# Fitting a minibinder to an Alteromonadales inclusion body protein

A tryptophan sits in a loop near the N terminus of our target, an inclusion body protein from Alteromonadales. With the surrounding strands and loops, it forms the site for a 76-residue minibinder. All structures and binding outcomes here come from computation rather than measurement.

Target: MSYSVNSEEWHTNNKPDNSNTFQGSSGEFGAMIFMTTDSQKMLDNWEAPTPGYHILPSENVEKGQPIEALVLFSGCSANADGNCIAEVDYQILKPDGSIYAEYKNTELWKNKPALPKGQLGLAIDRVGLIAEDNNPIGVYKVTCVVKDLVSNNKFFIYSSFKVNEANKQINKDT

Starting binder: MKPLKAKAKREIDEDGNIYFIINATFEDEDGEEVEEEYEIYGVDYNGRFLATIIEDLDGNVWVVAMRKVGDEYELI

Backbone model:
Amino acid sequence: MSYSVNSEEWHTNNKPDNSNTFQGSSGEFGAMIFMTTDSQKMLDNWEAPTPGYHILPSENVEKGQPIEALVLFSGCSANADGNCIAEVDYQILKPDGSIYAEYKNTELWKNKPALPKGQLGLAIDRVGLIAEDNNPIGVYKVTCVVKDLVSNNKFFIYSSFKVNEANKQINKDT
Amino acid sequence: MKPLKAKAKREIDEDGNIYFIINATFEDEDGEEVEEEYEIYGVDYNGRFLATIIEDLDGNVWVVAMRKVGDEYELI
């Protein structure tokens, strides 16, 4: 019977579709993606022993300035050694839909002890980019495949960011 | 502000859609407690855990992870 609901499986209720969500899951394995221009501050907050995780999401970046994708996860499966083997694939599209960049088999949490259930981890590999002069202004789309190689659970999560012209107040020739 | 504690309760609206009522307590810059209530749709949850985003009164964005305790979820 398909109602044999695994109480540890994530439920993503009332979302229009997974193509428009920064969260996703398959079985016990779940993840969220955020784009940020201040990843160091979030990393500093991540190490603080406090409730909740302060994130600094940004939907905008100026040309020449960095923006990073941060992936938070929970529920990767332990192998026989008690370790997770989990990865993320990234695809970043330019505003015209052509590929800007792809990063495959990046480390989410690999050969490291599985976290306690419900505890959030931060992906070990973080993907950053800087839109250069010849890159178009506009909305870039980020698609991730989040993979748990122990359980074979995988799913998509999505984000986007807009590249804007550089701030002219800062843009002096020297 | 920073979160001190939070609880979440699963609810069903008139159309049968599942959402969560989340009550969070924050500490402001003066150390005073501020309580906020959220009604959030599209929350990822399972029978043991819930994780979602809330925004405090200053516009800071927080990821909160909660463990199921009885019929509700509580901040880990």
């Amino acid at each position: 019977m398909s109602y044999s609901v695994n109480s540890e499986e994530w439920h993503t209720n009332n979302k229009p579709d997974n193509s428009n969500t920064f969260q996703g899951s398959s079985g016990e394995f779940g993840a969220m993606i955020f784009m940020t221009t201040d990843s160091q501050k979030m990393l500093d907050n991540w190490e603080a022993p406090t409730p909740g995780y302060h994130i600094l999401p940004s939907e905008n970046v100026e040309k020449g300035q960095p923006i990073e994708a941060l992936v938070l996860f929970s529920g990767c499966s332990a192998n026989a050694d008690g370790n997770c083997i989990a990865e993320v694939d990234y695809q970043i599209l330019k505003p015209d839909g052509s590929i800007y960049a792809e990063y495959k088999n990046t480390e989410l949490w690999k050969n490291k002890p599985a976290l306690p259930k419900g505890q959030l981890g931060l992906a070990i590999d973080r993907v950053g980019l800087i839109a250069e002069d010849n890159n178009p202004i506009g909305v870039y789309k980020v698609t991730c495949v989040v993979k748990d190689l122990v359980s074979n659970n995988k799913f998509f999560i999505y984000s986007s960011f807009k590249v804007n012209e550089a701030n002219k107040q800062i843009n002096k020739d020297t | 502000m920073k979160p001190l504690k939070a609880k979440a309760k699963r609810e069903i609206d008139e159309d049968g859609n599942i959402y969560f009522i989340i009550n969070a307590t924050f500490e402001d810059e003066d150390g005073e407690e501020v309580e906020e209530e959220y009604e959030i749709y599209g929350v990822d949850y399972n029978g043991r855990f819930l994780a979602t985003i809330i925004e405090d009164l200053d516009g800071n964005v927080w990821v909160v992870a909660m463990r199921k305790v009885g019929d509700e979820y509580e901040l880990i």

Each round mutates the template, meaning the best design so far, and compares the variant with it.

## Round 1: D44S and W62L

The binder's Asp44, in strand 4, touches target Trp10 and Gln23 and hydrogen-bonds to Thr12. Its Trp62, in strand 6, lies against target Gly52, Tyr53 and His54. What do D44S and W62L together do to affinity?

They lower predicted affinity sharply, leaving no reliable binding geometry. Both side chains shrink, probably costing contact, but this round cannot separate their effects.

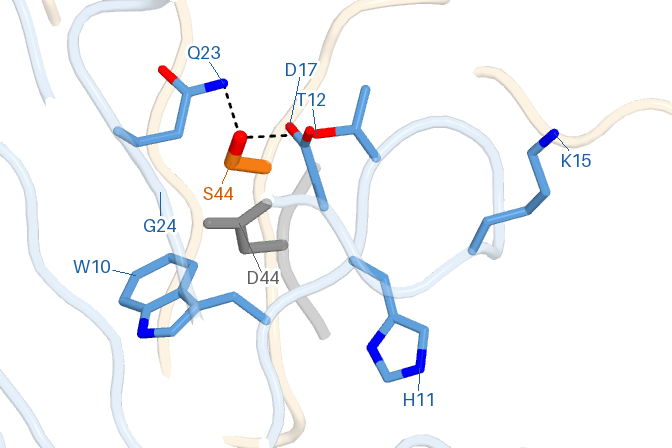
D44S, with the old side chain in gray, the new one in orange and target residues including Trp10, Thr12 and Gln23 in blue. Here and below, any dashes link polar atoms that lie close in one sampled model; a bond that most other predictions lack is treated as absent in the text.

## Round 2: Y45V

Binder Tyr45, in strand 4, pairs its backbone with target His11 and rests against that residue. Would one expect Y45V to bind less well?

Yes, much weaker binding is expected, and the binder cannot be placed with confidence. Valine suits strands and keeps the same backbone groups, so the tyrosine side chain probably matters in itself.

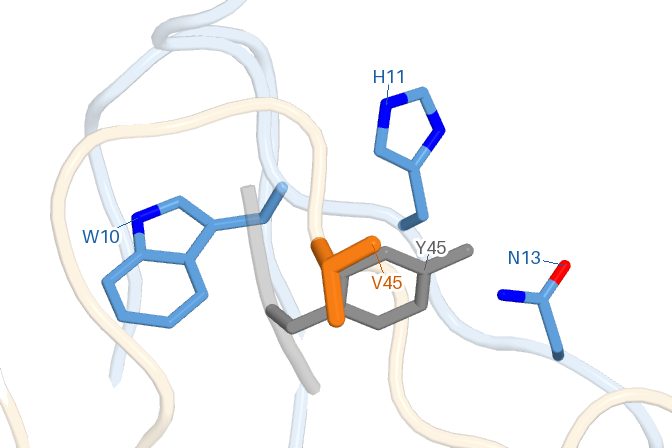
Y45V overlaid on the template's pose, near target Trp10, His11 and Asn13.

## Round 3: G42D

Gly42, in a binder loop, only grazes target Asn13 and Gln23. How does G42D affect binding strength?

Predicted strength increases, and G42D joins the template. The aspartate hydrogen-bonds to target Asn14 and the backbone of Lys15, while binder Tyr41 gains a backbone hydrogen bond to target Asn13. Replacing flexible glycine with a hydrogen-bond acceptor plausibly anchors this loop.

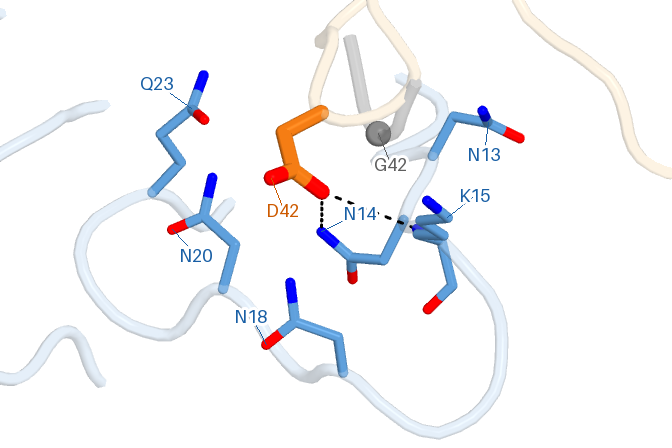
G42D beside target Asn13, Asn14 and Lys15.

## Round 4: I18F

Binder Ile18, in strand 2, leans on target Asn13 and makes a backbone hydrogen bond to it. Does I18F tighten or loosen binding?

It loosens it, according to the prediction. The hydrogen bond survives but the packing goes, suggesting that a rigid ring fits this spot less comfortably.

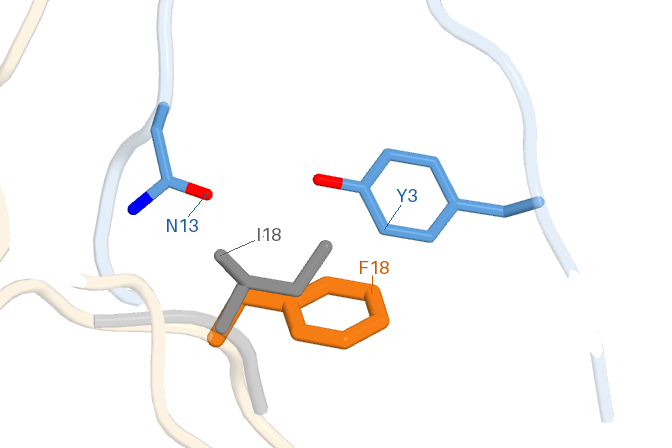
I18F with target Tyr3 and Asn13.

## Round 5: N17F

Next door, binder Asn17 rests against target Pro16. Does N17F make the binder stick better?

No, modelled binding gets worse. Phenylalanine still meets the proline, but binder Asn46 loses contact with target Ser7, and binder Gly47 loses a backbone hydrogen bond to target Asn6. The larger residue may nudge the interface, though its own contacts do not explain the decline.

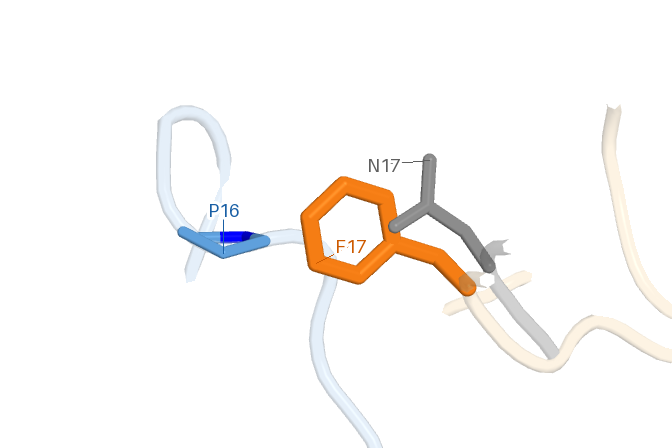
N17F next to target Pro16.

## Round 6: W62S

Binder Trp62 spreads its indole ring along the target loop from Gly52 to His54. Does W62S make this a weaker binder?

Yes, far weaker in the prediction, with no dependable placement on the target. Serine presumably cannot replace so broad a surface. That fits round 1, where this tryptophan is also removed.

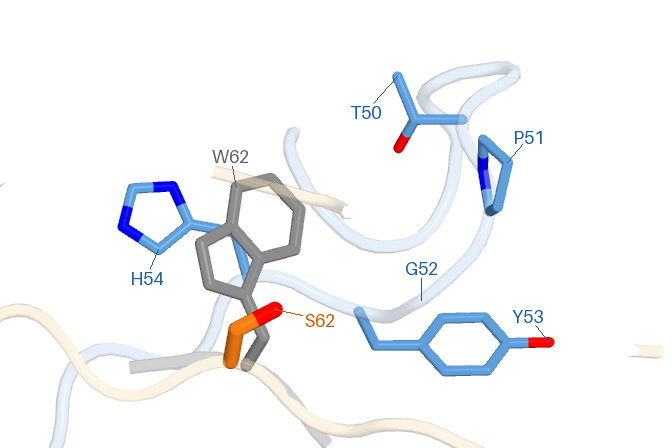
W62S superimposed on the template's pose, beside target Gly52, Tyr53 and His54.

## Round 7: K2R

Lys2, in the binder's first strand, makes only glancing contact with target Thr50. What does K2R do to affinity?

It lowers computed affinity. Arginine keeps the positive charge and the same marginal contact, so the interface offers no clear explanation.

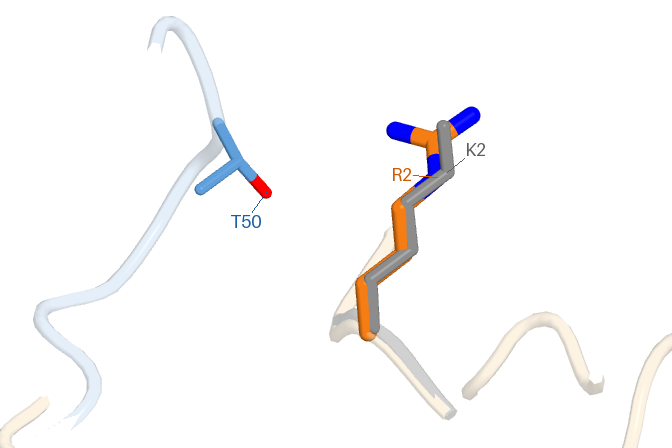
K2R near target Thr50.

## Round 8: N46S

Asn46, in the binder loop after strand 4, nestles against target Ser7, Glu8, Glu9 and Trp10. Should we anticipate poorer binding from N46S?

Yes, predicted binding is much poorer, and no convincing complex emerges. Serine is also polar, but may be too short to span this stretch of the target.

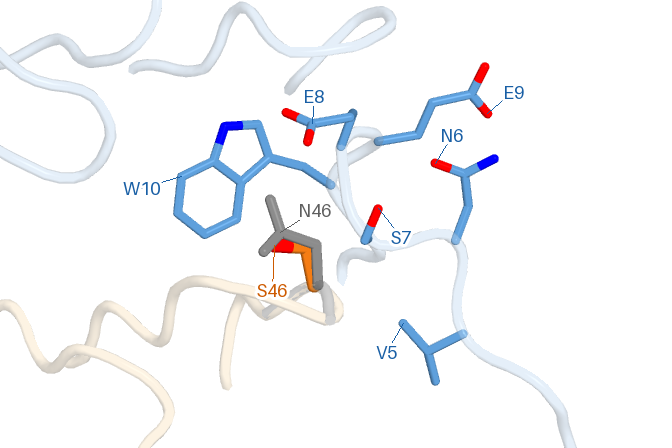
N46S laid over the template's pose, alongside target Ser7 through Trp10.

## Round 9: V63W

Binder Val63, in strand 6, pairs its backbone with target Tyr53 and touches the target's hydrophobic Met32, Ile55, Leu72 and Leu120. What is the impact of V63W on binding strength?

Modelled strength falls steeply, and the binder's position becomes uncertain. Tryptophan is probably too bulky here and would force the paired backbones apart.

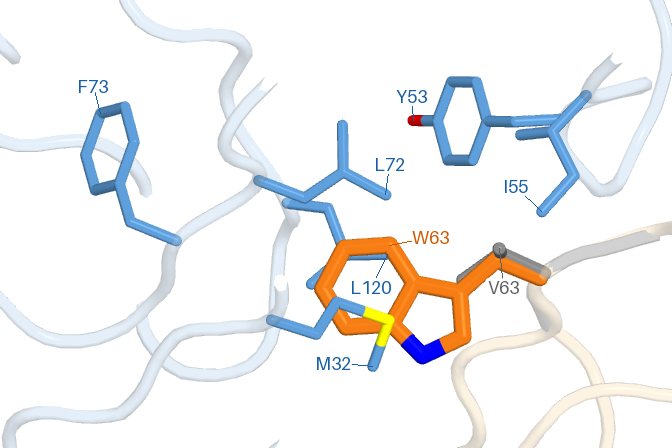
V63W overlaid on the template's pose, among target Met32, Ile55, Leu72 and Leu120.

## Round 10: D44L

Binder Asp44 now contacts target Trp10, Thr12 and Gln23, hydrogen-bonding to the last two. With D44L, is binding tightened or loosened?

Tightened, the prediction suggests, and D44L is carried forward with G42D. Leucine gives up those hydrogen bonds but still lies against target Trp10 and Thr12. Elsewhere, binder Asp42 reaches target Phe22, and binder Ala51 reaches target Leu120. Burying a charge is costly, so a nonpolar neighbor for the tryptophan may be worth more than the lost bonds.

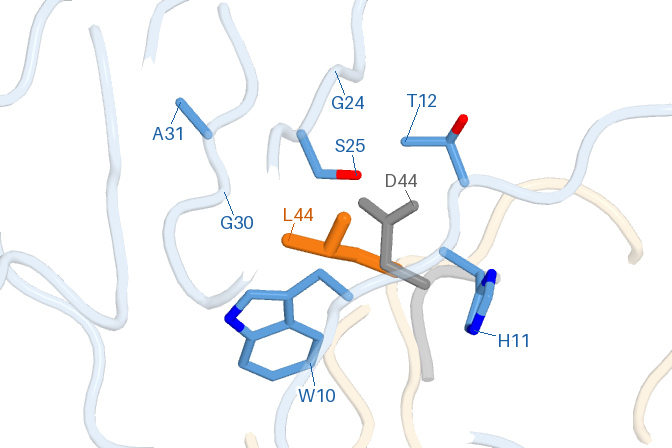
D44L with target Trp10, Thr12 and Gly30.

## Round 11: I53F

Ile53, in binder strand 5, just brushes target Ile55. Does I53F help the binder hold on?

No, predicted binding is far worse, with no trustworthy arrangement of the two chains. Light contact need not mean spare room: the ring may crowd the interface or disturb the binder's own packing.

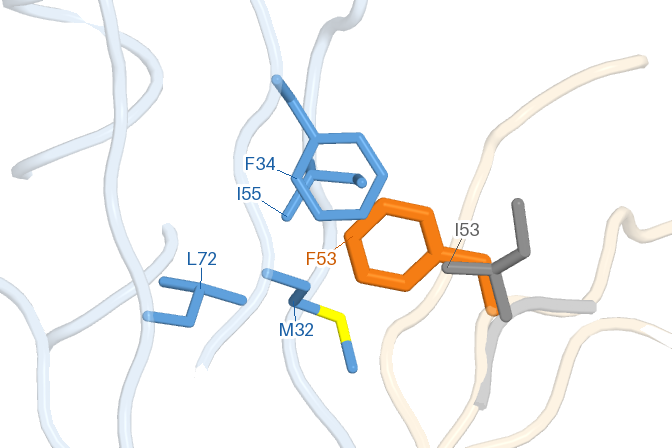
I53F superimposed on the template's pose, near target Met32, Phe34 and Ile55.

## Round 12: I18E

In the current template, binder Ile18 holds target Asn13 through a backbone hydrogen bond. Does I18E weaken the binder?

No, computed binding is about the same, and the template keeps isoleucine. Glutamate preserves the hydrogen bond, which needs no particular side chain. Its flexibility may let it settle where phenylalanine fits poorly.

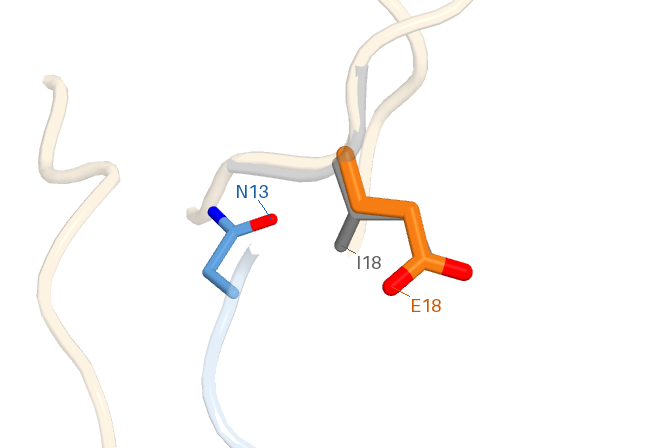
I18E beside target Asn13.

## Round 13: V63A and V64L

Binder Val63 touches target Ile55 and Leu72 while pairing with the Tyr53 backbone. Its strand neighbor Val64 only skims target Gly52. What do V63A and V64L do to affinity?

They raise predicted affinity, and both enter the template. Ala63 keeps the backbone pairing but sheds the side-chain contacts, Leu64 grazes target Gly52 and Leu120, and binder Ile76 gains contact with target Gly118. The strand may seat more comfortably, but the contacts do not settle this, and neither mutation can be credited alone.

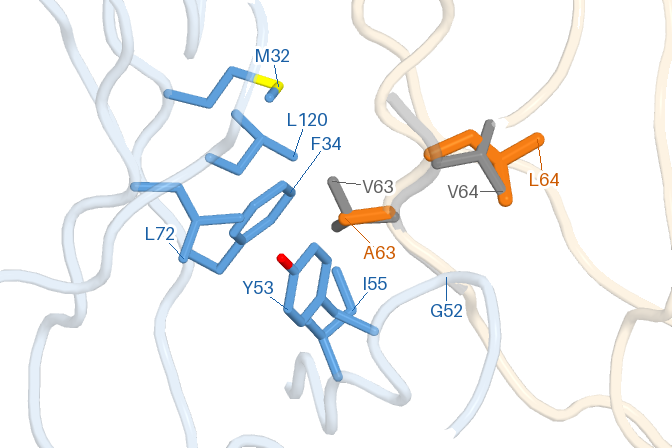
V63A and V64L with target Gly52, Tyr53, Ile55 and Leu120.

## Round 14: F49L

Phe49, in binder strand 5, bridges target Trp10 and the target loop carrying Lys117 and Gly118. Would one expect F49L to bind less well?

Yes, a large loss is predicted. Leucine still reaches Trp10 and Gly118 but misses Lys117, and binder Asp42 loses its hydrogen bond to target Lys15. The flat aromatic ring probably fills this gap better than a branched chain.

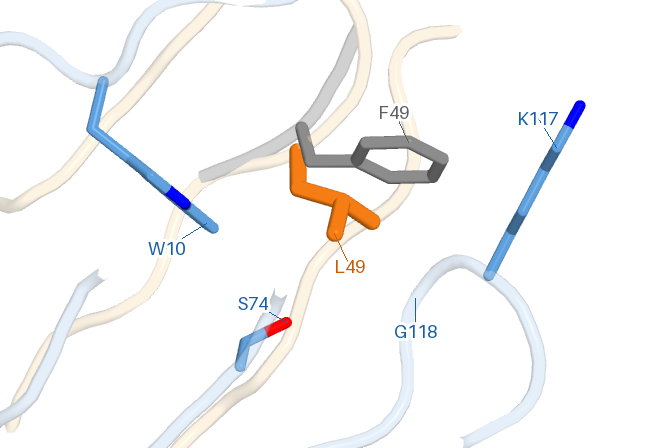
F49L among target Trp10, Lys117 and Gly118.

## Round 15: L75I

Leu75, in binder strand 7, sits against target Pro51. How does L75I affect binding strength?

Modelled strength is essentially unaffected, so leucine stays. Isoleucine meets the same proline, suggesting that either hydrophobic shape will serve.

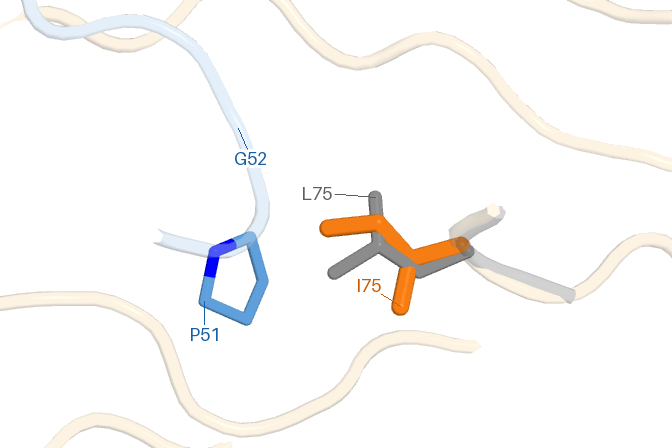
L75I near target Pro51 and Gly52.

## Round 16: N46L

Binder Asn46 lines target Ser7 through Trp10 and now hydrogen-bonds to the Glu8 backbone. Does N46L tighten or loosen binding?

Seemingly neither in the prediction, and the template is retained. The binder does shift, however. Leu46 meets target Glu28, binder Arg48 forms a salt bridge with that glutamate, and strand 2 loses contacts with target Asn13 and Pro16. The new interactions may offset the lost ones, so a similar outcome can conceal a different interface.

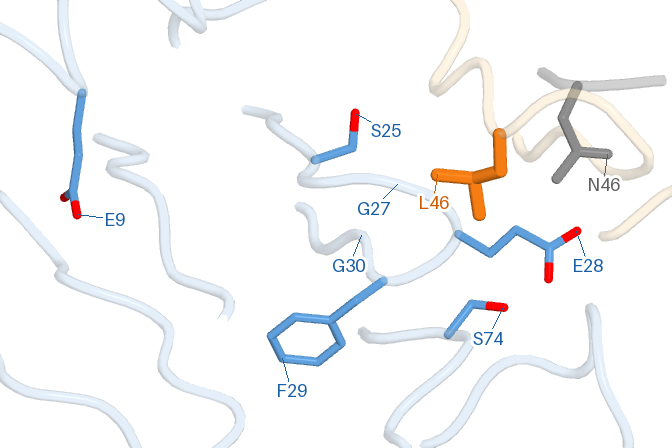
N46L with target Glu9, Gly27 and Glu28.

## Round 17: Y45D

Binder Tyr45 now lies against target His11 and Asn13, its backbone still paired with His11. Does Y45D make the binder stick better?

No, computed binding worsens. Aspartate keeps the backbone pairing but loses the packing, and binder contacts with target Pro16 disappear. As with valine, the likely problem is the missing aromatic surface.

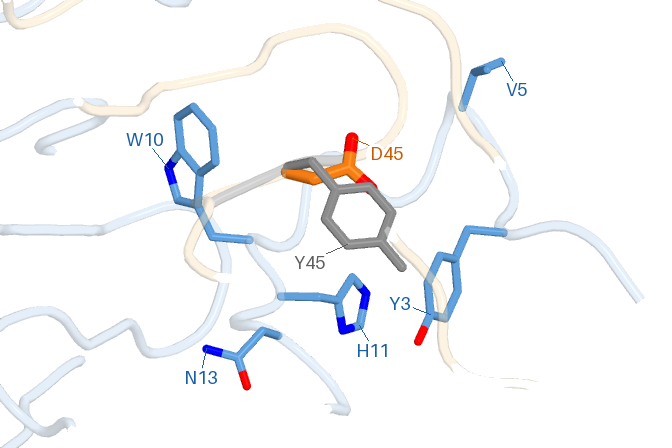
Y45D beside target His11 and Asn13.

## Round 18: N46H

Binder Asn46 still follows the target loop from Ser7 to Trp10, hydrogen-bonded to its backbone. Does N46H make a weaker binder?

Yes, it is predicted to be weaker. Like leucine, histidine contacts target Glu28 instead, and strand 2 loses packing. This time no new salt bridge appears, which may leave the losses uncompensated.

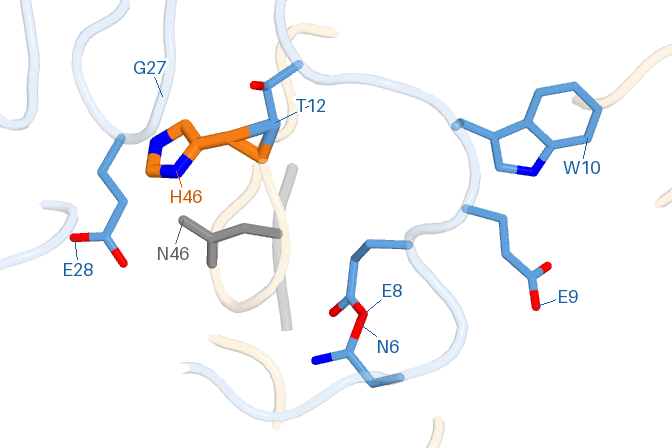
N46H near target Glu8, Trp10 and Glu28.

## What this target wants

The best design is the template from round 13, carrying G42D, D44L, V63A and V64L. It is predicted to bind far better than the start, with a confidently modelled interface.

Final binder: MKPLKAKAKREIDEDGNIYFIINATFEDEDGEEVEEEYEIYDVLYNGRFLATIIEDLDGNVWALAMRKVGDEYELI

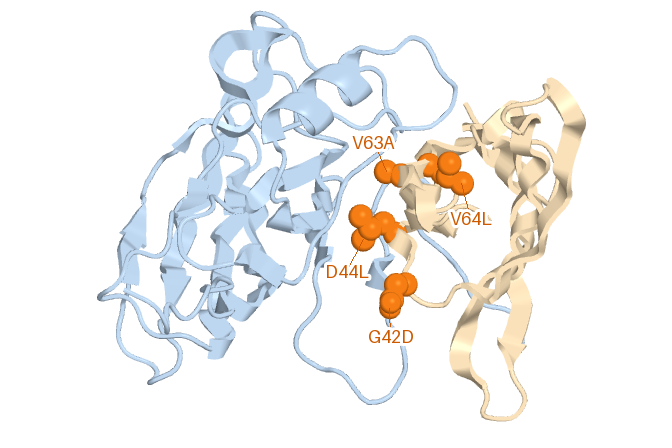
The final complex, with the target pale blue, the binder pale orange and the side chains that differ from the start as orange spheres.

The predictions favor an interface built on two stretches of backbone pairing. Binder Val43 and Tyr45 pair with target Asn13 and His11, while binder Val61 and Ala63 pair with target Ile55 and Tyr53.

Around these, they favor aromatic side chains at three binder positions: Tyr45 against target His11, Phe49 between target Trp10 and Lys117, and Trp62 along target Gly52 to His54. Beside the target's tryptophan, binder position 44 does better with nonpolar leucine than with aspartate. Polar residues suit the flanking binder loops, where Asp42 and Asn46 hydrogen-bond to the target backbone. Of the replacements tried at 46, only leucine keeps pace, and it comes with a shifted interface.

The predictions disfavor trimming those three aromatics, and equally warn against adding rings at binder positions 17, 18 and especially 53 and 63. A small residue at 63 works well, at least alongside Leu64. Positions 18 and 75 tolerate glutamate and isoleucine respectively, but even a conservative change at the edge, such as K2R, can cost predicted affinity.